The starting design is a 64-residue minibinder whose two helices and connecting loop lie against CysO, a sulfur carrier protein from Chloroflexota.

Target sequence: MAKVRLAPVLRSFAGGSKIVNAQGDTLGALLTNLYQSYPSLKEQIQPEQELSRFVNVYVDDQDVRYLQGLETPVSESATVTLLPAMAGGR

Starting binder: SLTPEERDALEFWLFHAKLAGPMLKEHAETGDPDIATEEEIRESIEIVRSARDAFLEALRRRNQ

Modelled complex:
Amino acid sequence: MAKVRLAPVLRSFAGGSKIVNAQGDTLGALLTNLYQSYPSLKEQIQPEQELSRFVNVYVDDQDVRYLQGLETPVSESATVTLLPAMAGGR
Amino acid sequence: SLTPEERDALEFWLFHAKLAGPMLKEHAETGDPDIATEEEIRESIEIVRSARDAFLEALRRRNQ
Repeated sequence: MAKVRLAPVLRSFAGGSKIVNAQGDTLGALLTNLYQSYPSLKEQIQPEQELSRFVNVYVDDQDVRYLQGLETPVSESATVTLLPAMAGGR
Repeated sequence: SLTPEERDALEFWLFHAKLAGPMLKEHAETGDPDIATEEEIRESIEIVRSARDAFLEALRRRNQ
């Protein structure tokens, strides 16, 4: 299972957890698995088919927008980081 | 009515405020640092403030 690291403002949507485990070979599958455990995270991160434009997702310190998005491969040793986008960020 | 730029900035501010609310409320009610450290709380408040300022700046540009 990969580790999912949550920014402080997201922890309340995952029972206060800073790091949770999720399973999936791609980011999309992993996030779907994550939402089964924490449905309220889905509303913040991916309310529709695509990732919210207000959330940044990293796989091992690489922004998935510059990779394959939801199709980005995720290994069992990977760390996925969920962060809100910063003001002035693009 | 808001311009698309102003609407985007407003949605950005509302998004951050909505995320920070539960964390801030739990912190205020418990005083427990386990959900977030004081530094993390301060950083989260700064993000919300920055988002608000971006919206206000977009409004100021309209008046020019």

Helix 1 supplies most of the interface. Its D8 and E11 form salt bridges with target R53, while F12, F15, H16 and L19 cover a largely nonpolar surface. From helix 2, E40 pairs with target R11 and I47 rests on target M86. All structures and binding effects here come from computation, and none has been measured in an experiment.

## Mutant 1: S44A

Q: What does S44A do in helix 2?

A: It ranks higher than the start and becomes the incumbent, the design on which further mutations are made. The serine grazes target P8 and V9, and alanine only V9. Removing a hydroxyl beside these nonpolar residues may be what helps.

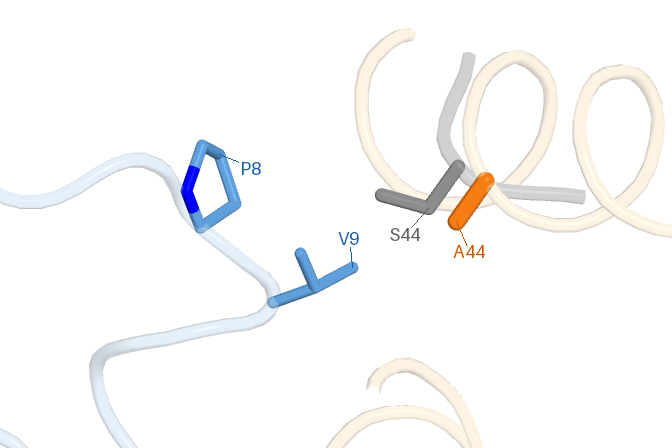
S44A beside target P8 and V9, with the old side chain gray, the new one orange and target residues blue. These views use one predicted model apiece and draw its polar contacts as dashes; the discussion ignores those that don't recur across predictions.

## Mutant 2: H16F, A51V

Q: How do H16F in helix 1 and A51V in helix 2 fare?

A: The mutant ranks far lower. Binder H16 touches target P84 and hydrogen-bonds to the A85 backbone, while binder A51 only brushes target A87. Phenylalanine cannot make that bond, a plausible cause, but the mutant cannot be placed reliably.

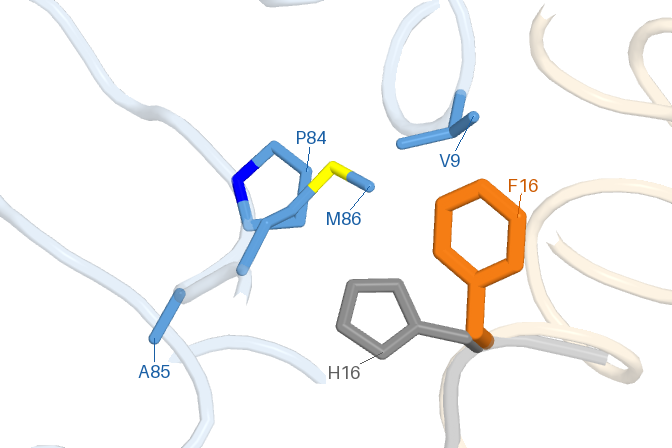
H16F with target V9, P84, A85 and M86.

## Mutant 3: E26L, A51Q

Q: What about E26L in helix 1 together with A51Q?

A: Predicted binding is stronger, and both mutations are kept. E26 has no lasting contact, whereas leucine meets target S12. The longer glutamine reaches target M86 and hydrogen-bonds to the backbone of A87. Either addition could explain the gain.

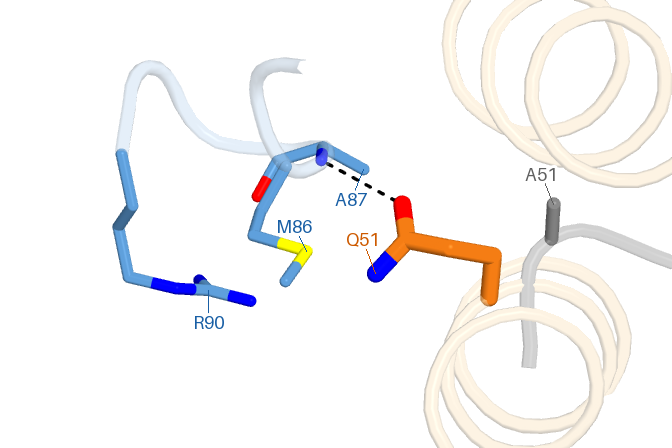
A51Q with target M86, A87 and R90.

## Mutant 4: F12W, K18Y

Q: What happens when F12W and K18Y put large rings on helix 1?

A: This pair ranks lower. Tryptophan keeps phenylalanine's target partners, F54 and A85 through A87. Tyrosine trades a hydrogen bond with target Q44 for packing against F13 and Q44. Binder E11, I35 and Q51 lose some packing, so the bulk may disturb the fit.

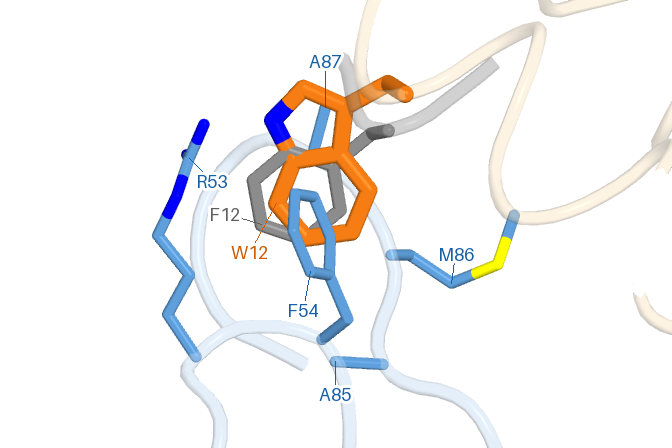
F12W among target R53, F54, A85, M86 and A87.

## Mutant 5: F12R, H16A

Q: How does the design respond to F12R and H16A?

A: Predicted binding is much weaker. Arginine brings positive charge close to the target's positive R53 and gives up contact with A85 and M86. Alanine loses the histidine's packing and hydrogen bond. Both probably contribute.

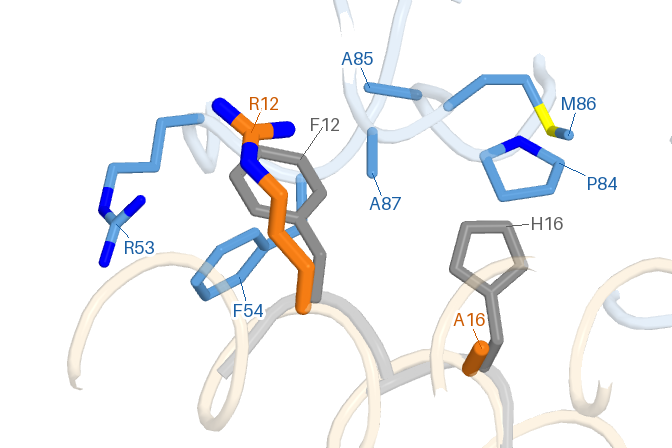
F12R and H16A with target R53, F54 and P84 through A87.

## Mutant 6: L19V, E40R, A54I

Q: Where does L19V land when combined with E40R and A54I in helix 2?

A: It ranks far lower, with no dependable binding arrangement. Valine may be too short to replace L19 against target V9, L10, F13 and Q44, and E40R turns the salt bridge partner of target R11 into a like charge. Binder A54 has little contact to lose.

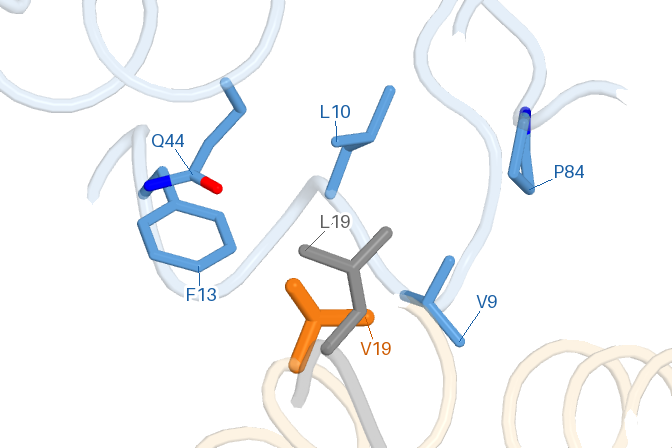
L19V overlaid on the incumbent's pose, near target V9, L10, F13, Q44 and P84.

## Mutant 7: E11L, E40Y

Q: What comes of replacing two glutamates through E11L and E40Y?

A: The result is much weaker predicted binding, and the binder's position is uncertain. Neutral side chains cannot maintain the salt bridges to target R53 and R11, which suggests that at least one of these pairings matters.

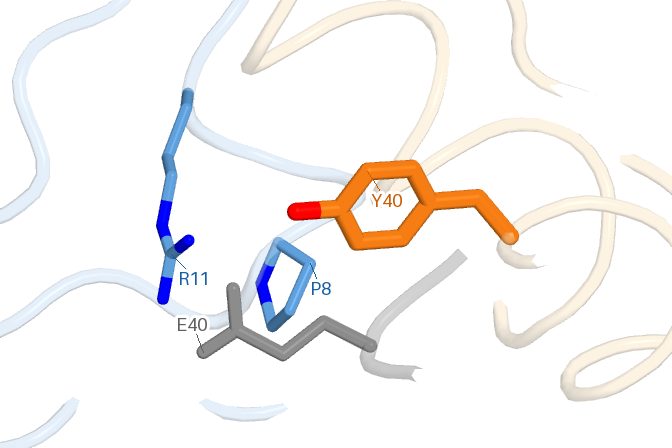
E40Y overlaid on the incumbent's pose, beside target P8 and R11.

## Mutant 8: E11W, F12W, H16Y

Q: How does helix 1 take E11W, F12W and H16Y?

A: The trio ranks far lower and yields no trustworthy complex. It removes the charge that pairs with target R53 and the histidine that bonds to target A85. Crowding among the large rings may add to the cost.

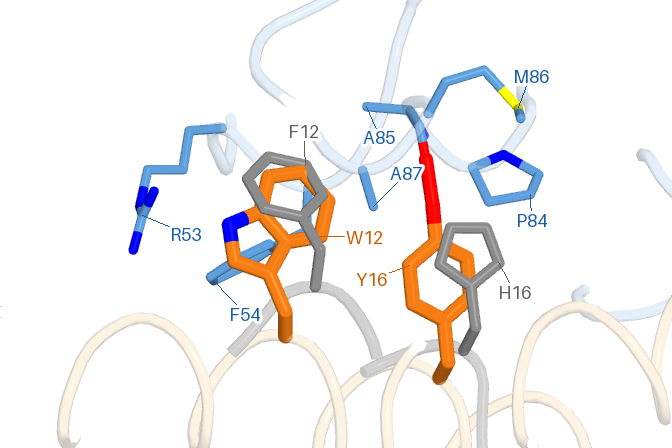
F12W and H16Y with target R53, F54 and P84 through A87.

## Mutant 9: D8S, P22A, A36I

Q: What follows from D8S and P22A in helix 1, plus A36I in the loop?

A: The mutant ranks higher and is the new incumbent. Serine replaces a salt bridge to target R53 with a hydrogen bond, alanine preserves contact with target F13, and isoleucine skims target P8. Binder L19 exchanges target Q44 for P84. Removing a proline may steady the helix, though no mutation is tested alone.

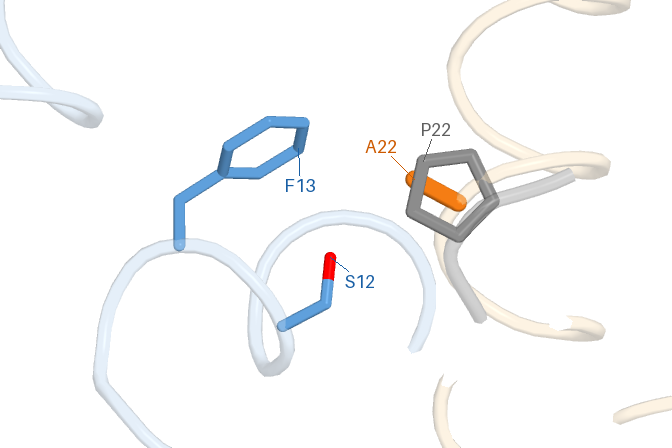
P22A beside target S12 and F13.

## Mutant 10: A54R, E57D

Q: What is the effect of A54R and E57D in helix 2?

A: The ranking is essentially unchanged, so the incumbent stays. Arginine gains packing and a backbone hydrogen bond at target A87, while binder position 57 remains disengaged. The contacts do not explain why the new bond brings no benefit.

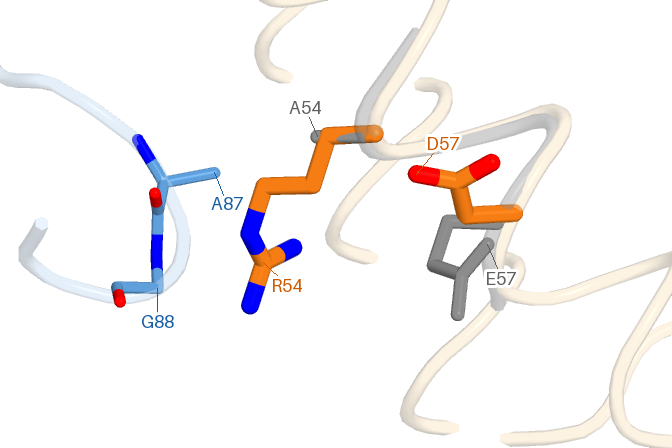
A54R and E57D with target A87 and G88.

## Mutant 11: M23A, D34E, E46A

Q: How do M23A in helix 1, D34E in the loop and E46A in helix 2 compare?

A: Predicted binding is stronger, and all three carry forward. Binder A23 keeps target V9 but loses P8, E34 retains a backbone hydrogen bond to target K18, and position 46 has no steady partner either way. These contacts offer no clear reason for the gain.

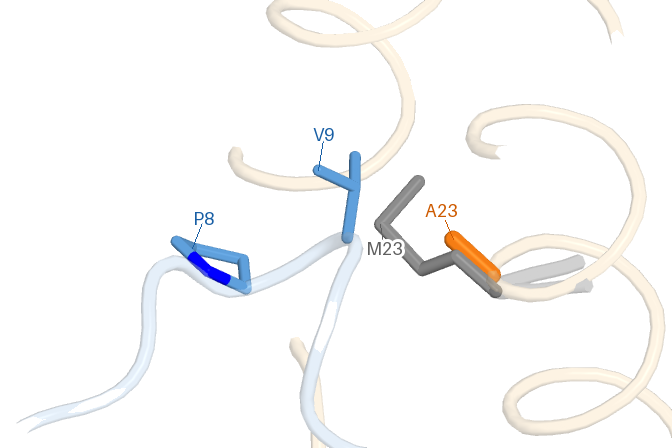
M23A beside target P8 and V9.

## Mutant 12: F12H, I36S, Q51R

Q: What do F12H, I36S and Q51R do together?

A: They rank far lower, leaving the binding mode unresolved. In the incumbent, F12 lies against target R53, F54 and A85 through A87, I36 against target P8, and Q51 against target M86. More polar replacements may suit these mostly nonpolar partners poorly.

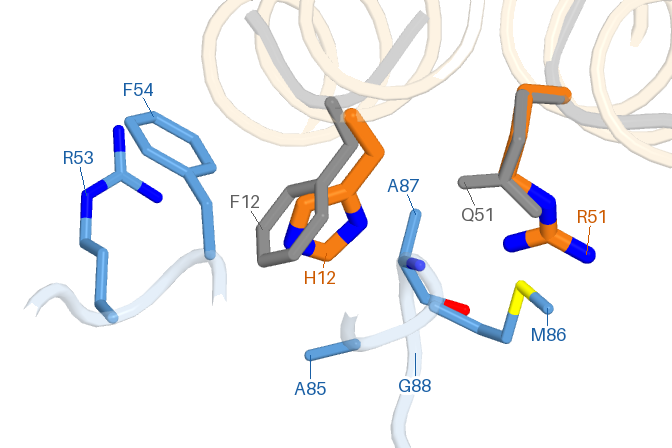
F12H and Q51R overlaid on the incumbent's pose, with target R53, F54 and A85 through G88.

## Mutant 13: E40L

Q: What does E40L do by itself?

A: Predicted binding becomes much weaker, and no reliable placement emerges. Leucine might still touch target P8, but it cannot form glutamate's salt bridge with target R11. Losing E40 could therefore be enough to account for mutants 6 and 7 as well.

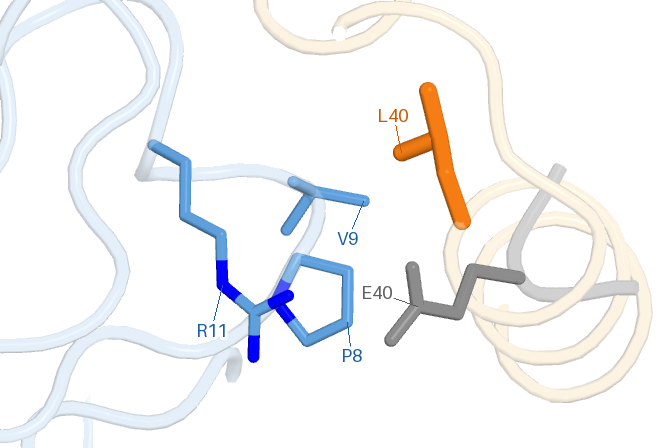
E40L with target P8, V9 and R11.

## Mutant 14: F12R, H16A, L26F

Q: How do F12R and H16A behave on this incumbent, alongside L26F?

A: The combination ranks far lower. As in mutant 5, arginine approaches target R53 and alanine forfeits the histidine's contacts. Binder F26 keeps target S12 and G16 and swaps R11 for G15, which evidently does not compensate.

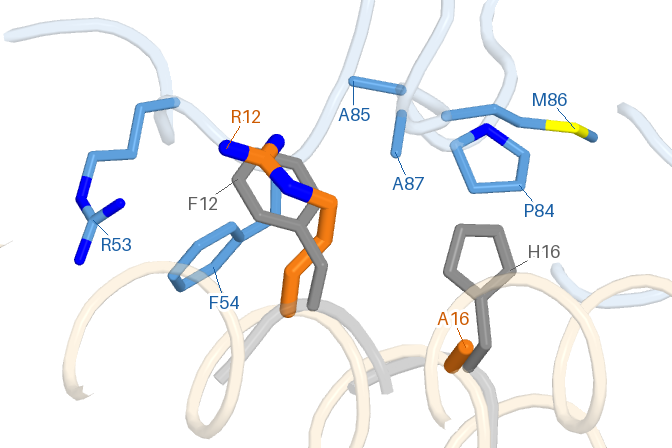
F12R and H16A near target R53, F54 and P84 through A87.

## Mutant 15: F12H, L26M

Q: Where does F12H with L26M stand?

A: It ranks lower than the incumbent. Histidine holds on to target F54, M86 and A87 but loses R53 and A85, and methionine loses target R11. The hydrogen bond from binder S8 also disappears. A smaller, more polar ring probably covers its patch less well, though L26M may share the blame.

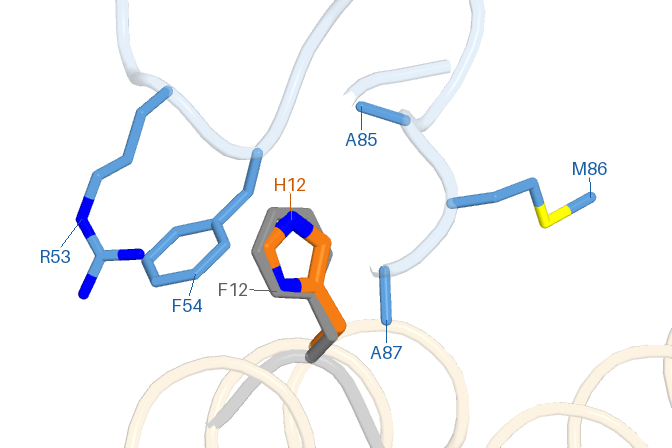
F12H among target R53, F54, A85, M86 and A87.

## Mutant 16: K18W, L26N, Q51F

Q: What results from K18W, L26N and Q51F?

A: Binding is predicted to be much weaker. The mutations remove the side chains that hydrogen-bond to target Q44 and A87, and put a polar amide where leucine lies along target R11, S12 and G16. The modelled complex is too uncertain to separate these effects.

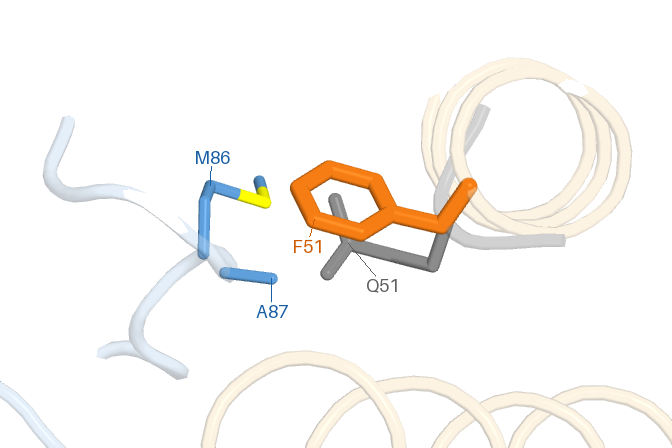
Q51F overlaid on the incumbent's pose, beside target M86 and A87.

## Mutant 17: E11R, L19F, Q51I

Q: How does the design fare with E11R, L19F and Q51I?

A: It ranks far lower, without a convincing docked structure. Arginine may repel target R53, phenylalanine may overfill the leucine's site among target V9, L10, F13 and P84, and isoleucine's side chain cannot hydrogen-bond to target A87.

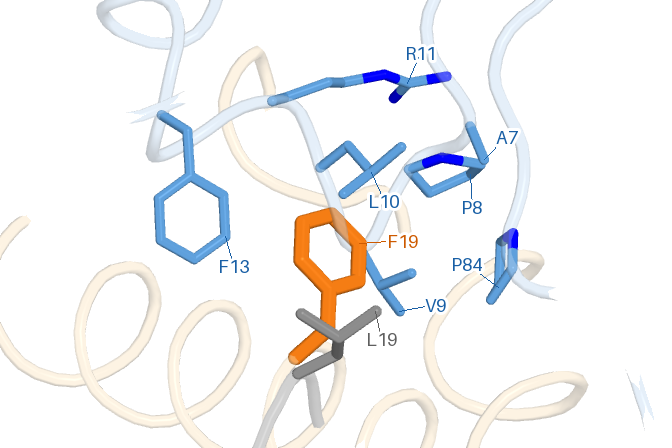
L19F overlaid on the incumbent's pose, with target A7 through R11, F13 and P84.

## What CysO wants from a binder

The best design is mutant 11, which ranks far higher than the start and has a confidently predicted interface. It carries D8S, P22A, M23A, E26L, D34E, A36I, S44A, E46A and A51Q.

Final binder: SLTPEERSALEFWLFHAKLAGAALKLHAETGDPEIITEEEIREAIAIVRSQRDAFLEALRRRNQ

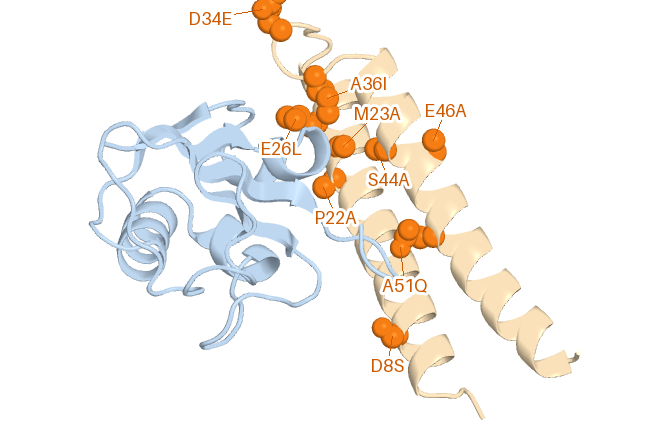
The final complex, with the target pale blue, the binder pale orange and side chains that differ from the start as orange spheres.

The predictions favor a nonpolar center flanked by acidic residues. Binder F12 and F15 cover the area around target F54, L19 fits among target V9, L10 and F13, and I47 meets target M86. Glutamates at binder positions 11 and 40 pair with target R53 and R11, respectively. The case for E40 is the clearest, since it is tested alone.

The higher-ranked designs also use binder H16 and Q51 to hydrogen-bond to the target backbone at A85 and A87. Around these, the predictions favor leucine at binder position 26, isoleucine at 36 and alanine at 22, 23 and 44, although only the benefit at 44 is isolated.

They disfavor removing the charge of E40 and, on the evidence of combined mutations, placing positive charge near the target's arginines, resizing binder F12 or L19, or trading the hydrogen bonds of H16, K18 and Q51 for hydrophobic bulk.